Student: The target is a CDC20/Fizzy WD40 domain-containing protein from Pentapetalae: MDSQIVNNDVRVRSHIVETYSGHHQEVCGLKWSASGQQLASGGNDNLLHIWDRSVASSNSPTQWLHRLEDHTAAVKALAWCPFQGNLLASGGGGGDRCIKFWNTHTGACLNSIDTGSQVCALLWNKNERELLSSHGFTQNQLTLWKYPSMVKMAELTGHTSRVLFLAQSPDGCTVASAAGDETLRFWNVFGTPEIAKPAPKANPEPFAHLNRIR
The starting design is a 63-residue minibinder: MSESFRKKVRKKLERLVKKKKEENDNDDDDDDDGGQYVVTISLSELKDELSEEELVELFKMLS

Backbone model:
């Protein structure tokens, strides 16, 4: 049974992750921690699993480190915090609508916030203690939260369907969002907290972060 | 995955975003959002500029 080949190591790990049937339904969220030591998976079965990479290195199926059952709808939105170790944010679908925070070492639920609408994606700002969530029905909005207080800082609308993916630009100032309306939108949500003052110039306001960085 | 391939995809996306901004600048509408900027790119526009492998890499970068 030891037919593992070195050139298949990446493929075997991906296969093990895809076939981890600790979920009773399809896996819809999947994120590695920044260190690569832990994997979070969320399912259509409302379960959130934390897996340890050391367990996933064998030919045998491995057990989850934590099985977290607190969500009441599908768990697609997952984001590992970049400024606090072992901190994971998870978001629940339409029947849940909560953002939950976890200590992934202990499995403890640290906080749970009802956002009022399904949580489709989560993204931590790498430059400030902020979390961005994206949502579906009814507004299909992005919501910016201050962490840990979870004070709502902003809501951004424009998408016409569920906002499924979020990514931060390498400089941290721009967020890309991708939605079921088959569009990609770019937002300056993580820019400087300074209010955009009208400073008439040759360059447009959308490039303010480039001028600032220079 | 290769950093050079990811960098290539990022450069293509940045070029497409810039092109899209130029199209918006030709709009007569006075739509100043006071410090937030939105550029919208459709999936069909992405498919016109990116290969299937590049598109897969882009969506990996987004997730």
């Amino acid at each position: 049974m030891d037919s593992q080949i070195v050139n298949n190591d990446v493929r075997v790990r991906s296969h093990i992750v895809e076939t981890y049937s600790g979920h009773h339904q399809e896996v819809c969220g999947l994120k590695w921690s920044a260190s690569g030591q832990q994997l979070a998976s969320g399912g259509n079965d409302n379960l959130l699993h934390i897996w340890d990479r050391s367990v996933a290195s064998s030919n045998s199926p491995t057990q989850w480190l934590h099985r977290l059952e607190d969500h009441t709808a599908a768990v697609k939105a997952l984001a590992w915090c970049p400024f606090q170790g072992n901190l994971l944010a998870s978001g629940g679908g339409g029947g849940d609508r909560c953002i939950k925070f976890w200590n992934t070492h202990t499995g403890a639920c640290l906080n749970s916030i009802d956002t009022g609408s399904q949580v489709c994606a989560l993204l931590w700002n790498k430059n400030e203690r902020e979390l961005l969530s994206s949502h579906g029905f009814t507004q299909n909005q992005l919501t910016l939260w201050k962490y840990p207080s979870m004070v709502k800082m902003a809501e951004l609308t424009g998408h016409t369907s569920r906002v499924l993916f979020l990514a931060q630009s390498p400089d941290g100032c721009t967020v890309a969002s991708a939605a079921g309306d088959e569009t990609l939108r770019f937002w300056n949500v993580f820019g400087t907290p300074e209010i955009a003052k009208p400073a008439p110039k040759a360059n447009p306001e959308p490039f303010a972060h480039l001028n600032r960085i220079r | 995955m290769s950093e050079s391939f990811r960098k290539k995809v990022r450069k293509k996306l940045e070029r497409l975003v810039k092109k899209k901004k130029e199209e918006n600048d030709n709009d007569d509408d006075d739509d100043d959002d006071g410090g937030q900027y939105v550029v919208t790119i459709s999936l069909s526009e992405l498919k016109d500029e990116l290969s299937e492998e590049e598109l897969v890499e882009l969506f990996k970068m987004l997730s």
Where do they meet?

Tutor: The binder's strand forms backbone hydrogen bonds with the target's Leu184 and Phe186, while its first helix rests against the target's Pro170 and Phe186. All structures and binding effects here are computed predictions, not measurements.

Student: Does binding get worse or better with the binder substitutions arginine 10 to methionine, lysine 21 to valine and glycine 35 to asparagine?

Tutor: Worse, most likely. Only Arg10 has a steady contact beforehand, with the target's Pro170. The mutant cannot be placed reliably, so the cause is unclear.

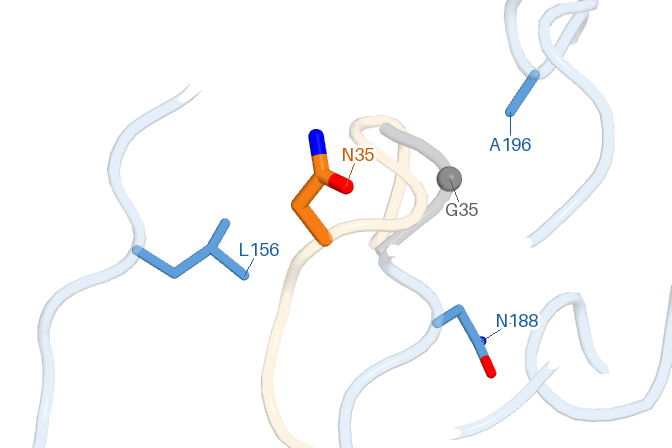
Glycine 35 to asparagine, overlaid on the earlier pose near target Leu156 and Asn188, with old in gray, new in orange and target in blue. Throughout, dashed lines are the polar contacts of just the one model drawn; the text follows the consensus of the predictions, so the two can differ.

Student: Does binding rise after leucine 13 to histidine and valine 39 to methionine?

Tutor: No, it is predicted to fall. Helical Leu13 and strand residue Val39 both meet the target's Phe186. Polar histidine or longer methionine may fit poorly there.

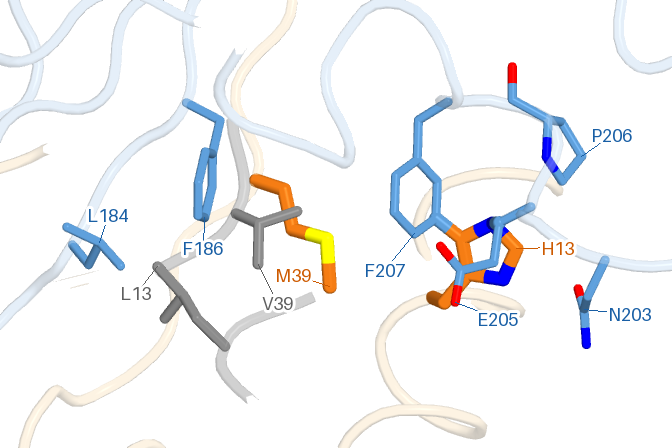
Leucine 13 to histidine and valine 39 to methionine, with target Leu184 and Phe186.

Student: What would you expect from tyrosine 37 to leucine and threonine 40 to valine?

Tutor: Probably stronger binding. Loop position 37 trades the target's Asn188 for its Arg185 and Trp187. Val40 loses threonine's hydrogen bond but, being similarly shaped, still touches the target's Thr183 and Arg185. This becomes the working design.

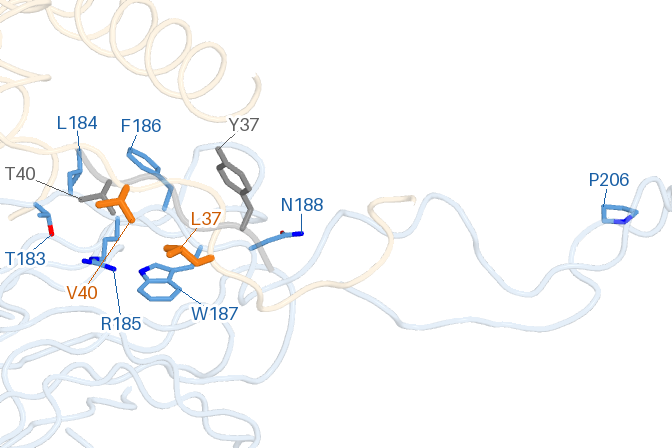
Tyrosine 37 to leucine and threonine 40 to valine, with target Thr183, Arg185 and Trp187.

Student: Would leucine 13 to proline with serine 63 to glutamate make binding worse or better?

Tutor: Far worse, by prediction. Proline may break the helix facing the target's Phe186, while glutamate adds charge where serine touches the target's Phe165.

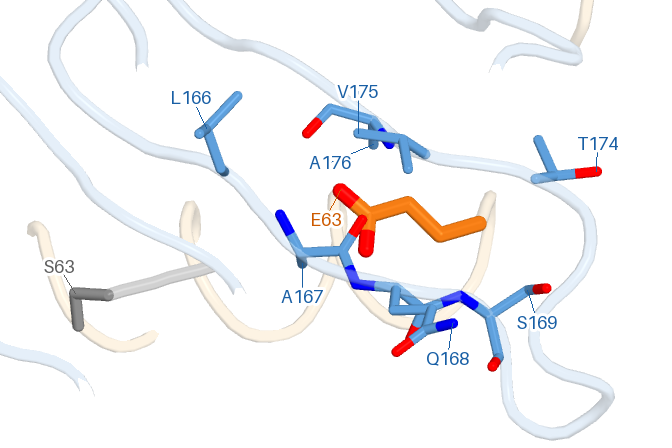
Serine 63 to glutamate, overlaid on the earlier pose near target Leu166 and Ala167.

Student: How would you describe the impact of isoleucine 41 to leucine and leucine 46 to lysine?

Tutor: Strongly negative, most likely. Ile41 pairs with the target's Leu184 backbone, and Leu46 touches that same residue. Leucine favors strands less than isoleucine does, and lysine may bring charge into a nonpolar contact.

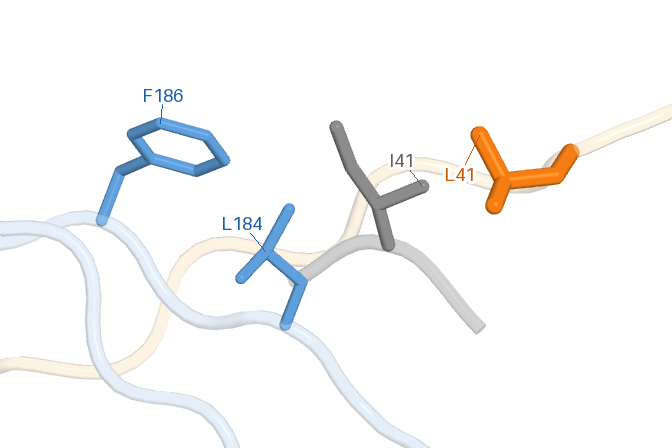
Isoleucine 41 to leucine, overlaid on the earlier pose near target Leu184 and Phe186.

Student: Before I order valine 17 to phenylalanine with valine 38 to tyrosine, does the pair hurt?

Tutor: Yes, predicted binding suffers. Both valines lie against the target's Phe186, where aromatic replacements may be too bulky.

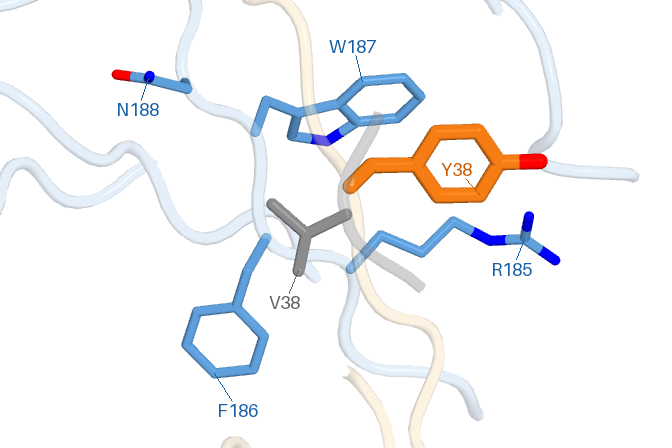
Valine 38 to tyrosine, with target Phe186, Trp187 and Asn188.

Student: Is binding worse or better with valine 38 to arginine, leucine 46 to phenylalanine and leucine 62 to methionine?

Tutor: Much worse, most likely. Both leucines contact the target's Leu184. Reshaping them, or adding charge beside the target's Phe186, could spoil the fit.

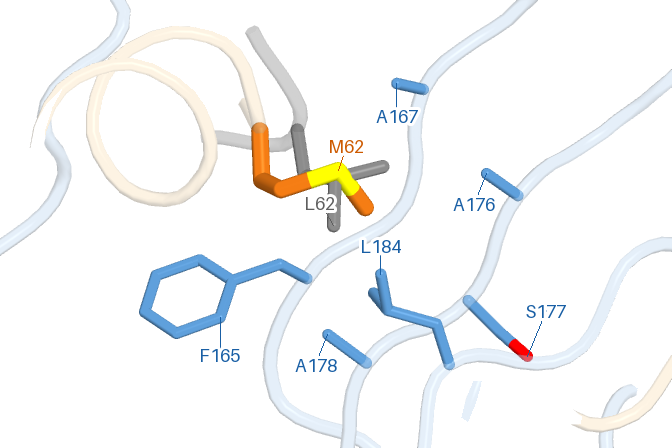
Leucine 62 to methionine, with target Phe165 and Leu184.

Student: Does binding rise after valine 40 to leucine and leucine 58 to isoleucine?

Tutor: No, computed binding falls. Val40 sits against the target's Thr183 and Arg185, while Leu58 only grazes its Leu184. No dependable pose emerges, though valine generally suits strands better, and leucine helices.

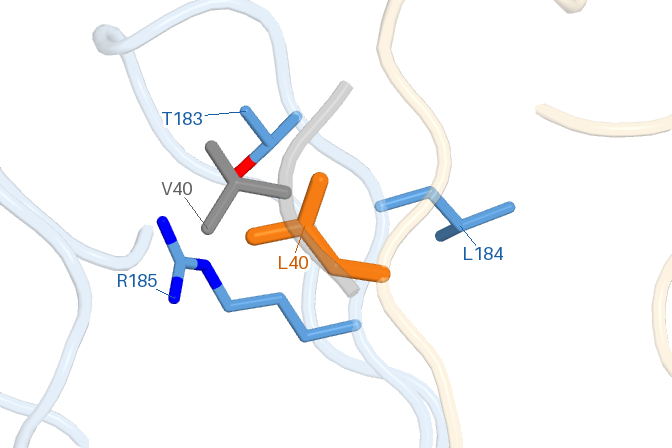
Valine 40 to leucine, with target Thr183 and Arg185.

Student: What should valine 39 to isoleucine and leucine 62 to phenylalanine do to binding?

Tutor: Probably weaken it. The originals already touch the target's Phe186 and Leu184 respectively, so larger side chains may crowd them.

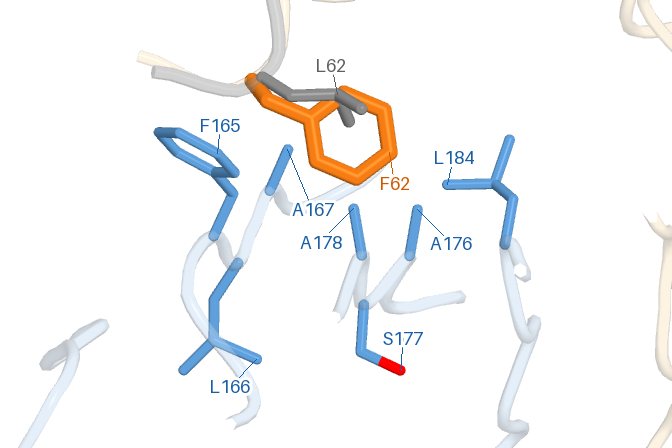
Leucine 62 to phenylalanine, overlaid on the earlier pose near target Phe165 and Leu184.

Student: Hypothetically, would arginine 10 to leucine, leucine 13 to glutamate and leucine 43 to phenylalanine make binding worse or better?

Tutor: Far worse, as modelled. Glutamate is a poor partner for the target's Phe186, but the other substitutions could also disturb contacts with its Pro170 and Glu182.

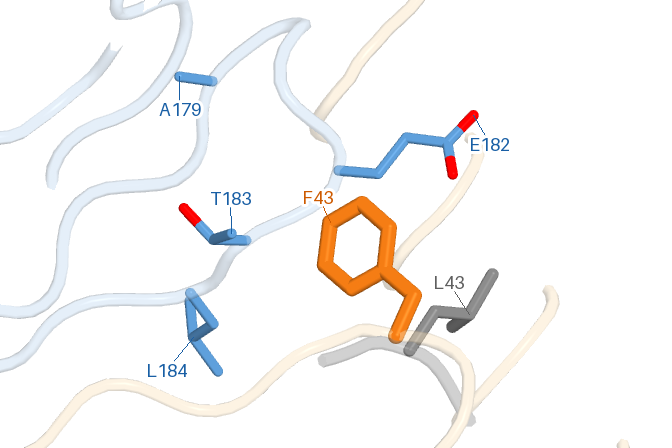
Leucine 43 to phenylalanine, with target Glu182 and Leu184.

Student: What is the impact of glutamine 36 to leucine and serine 63 to glutamine?

Tutor: Positive, most likely. Leu36 keeps the loop's backbone bond to the target's Asn188 and adds a plausibly helpful nonpolar contact with its Leu156. Position 63 still touches the target's Phe165. The binder shifts, loosening Arg10 from the target's Pro170. Both substitutions join the working design.

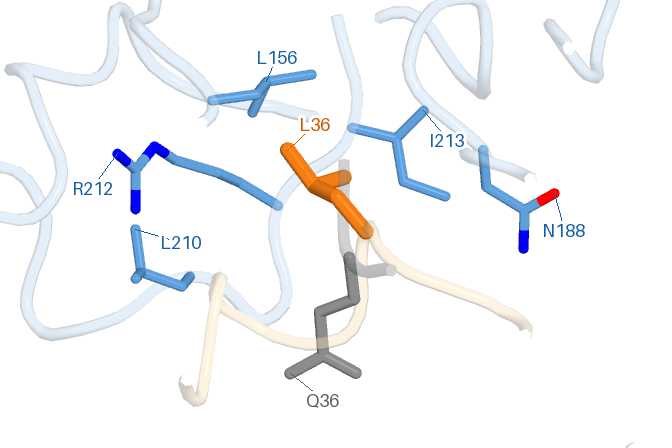
Glutamine 36 to leucine near target Leu156 and Asn188, with the old binder overlaid on the new pose.

Student: Before I order valine 39 to phenylalanine with isoleucine 41 to serine, does that hurt binding?

Tutor: Yes, it is expected to suffer badly. Both original strand residues touch the target's Phe186. Phenylalanine may crowd it, while serine offers little nonpolar surface.

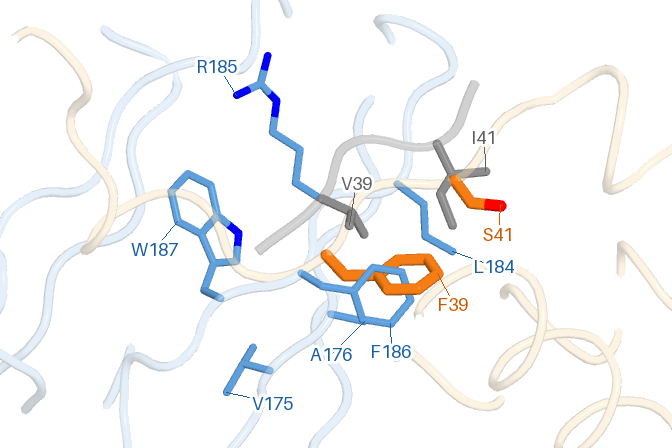
Valine 39 to phenylalanine and isoleucine 41 to serine, overlaid on the earlier pose near target Leu184 and Phe186.

Student: Does binding get worse or better with aspartate 33 to asparagine and valine 39 to alanine?

Tutor: Better, most likely. In the loop, Asp33 merely brushes the target's Trp187, whereas Asn33 meets its Leu156 and hydrogen-bonds to its Thr157 backbone. Ala39 gives up packing against the target's Phe186 but keeps the backbone bond. Both carry forward.

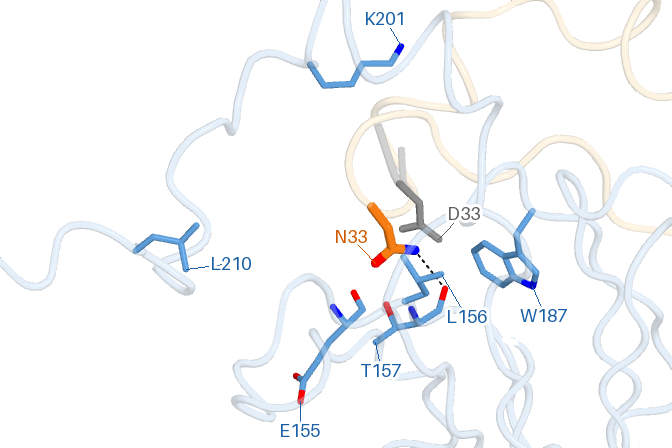
Aspartate 33 to asparagine, with target Leu156, Thr157 and Trp187.

Student: Does binding rise after arginine 10 to tryptophan, aspartate 27 to asparagine and phenylalanine 59 to methionine?

Tutor: Yes, predicted binding rises. Arg10 hardly reaches the target's Pro170, but tryptophan's broad ring spans target Ala167 through Pro170, plus Phe186. The binder shifts, bringing Lys7 onto target Pro170 and moving Leu62 from target Leu184 to Phe165. Positions 27 and 59 make no steady contact, though their effects aren't separated. All three are kept.

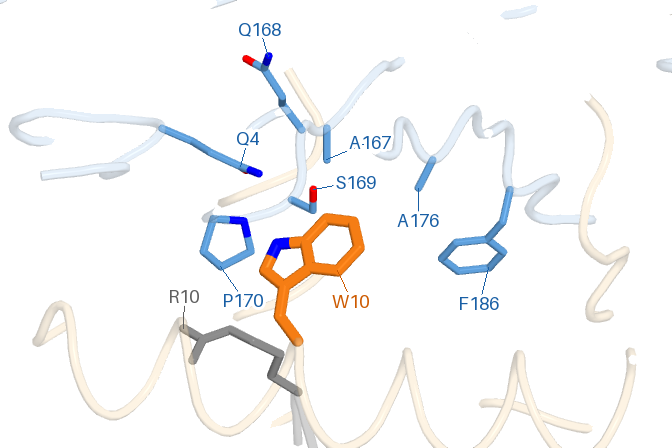
Arginine 10 to tryptophan, with target Ala167 through Pro170 and Phe186.

Student: What would you expect from tryptophan 10 to arginine with valine 40 to lysine?

Tutor: Probably weaker binding. The ring's contacts vanish, Lys40 puts positive charge near the target's Arg185, and Leu46 and Leu58 leave the target's Leu184 as the pose shifts. Lost packing and repulsion may both contribute.

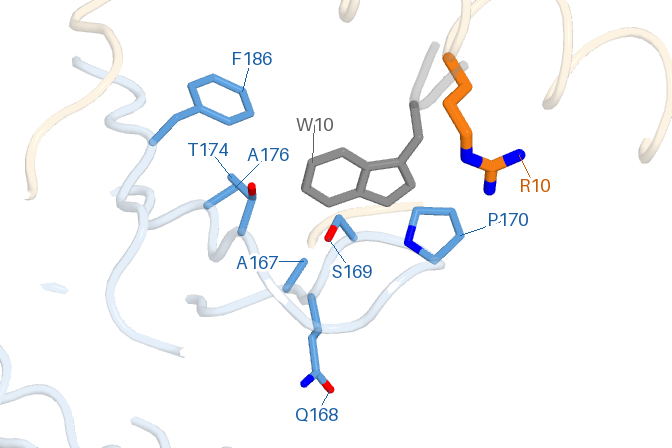
Tryptophan 10 to arginine, with target Ala167 through Pro170.

Student: Would valine 38 to leucine and methionine 61 to isoleucine make binding worse or better?

Tutor: Better, by prediction, and both enter the working design. Leu38 retains valine's contacts with the target's Phe186, Trp187 and Asn188, and position 61 stays peripheral. Leu36 gains contacts while Leu62 and Gln63 lose some, so the contacts offer no clear explanation.

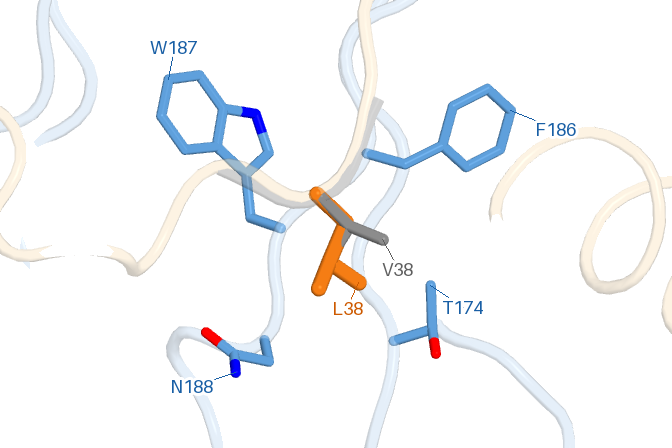
Valine 38 to leucine, with target Phe186, Trp187 and Asn188.

Student: How would you describe the impact of tryptophan 10 to arginine with leucine 36 to lysine?

Tutor: Strongly negative, most likely. Arg10 reaches only the target's Pro170. Lys36 keeps its backbone bond and touches target Leu156, but no longer rests against target Asn188 and Val189. Thinner packing at both sites may explain the drop.

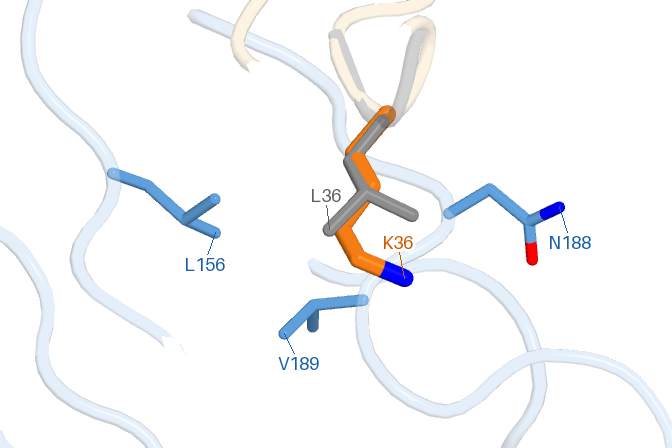
Leucine 36 to lysine, with target Leu156, Asn188 and Val189.

Student: Which design is best overall?

Tutor: The working design that gains Leu38 and Ile61, predicted to bind far better than the start: MSESFRKKVWKKLERLVKKKKEENDNNDDDDDNGGLLLAVISLSELKDELSEEELVELMKILQ

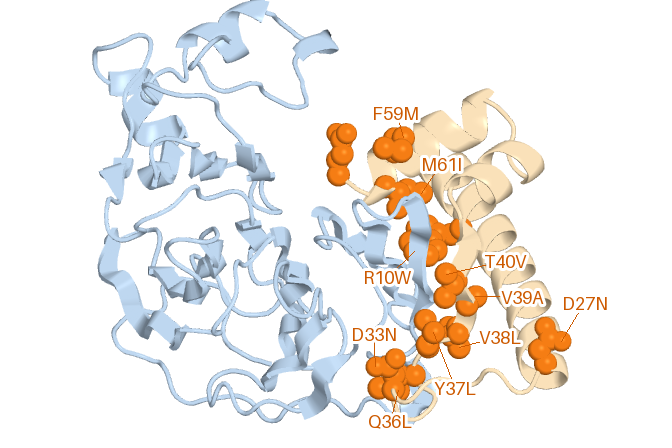
The final complex, with target pale blue, binder pale orange and side chains differing from the start as orange spheres.

Student: What does this target want from a binder?

Tutor: The predictions favor a strand paired with the target's Leu184 and Phe186, carrying leucine at 38, a small residue at 39, valine at 40 and isoleucine at 41. In the binder's loop they favor Asn33, Leu36 and Leu37. Its helices supply Trp10 beside target Pro170, Leu13 and Val17 against target Phe186, and leucines at 43, 46, 58 and 62.

They disfavor polar residues or proline at 13, added bulk at 39, tyrosine or arginine at 38, and lysine at 36, 40 or 46. Every mutant combines substitutions, so each single-position preference remains an inference.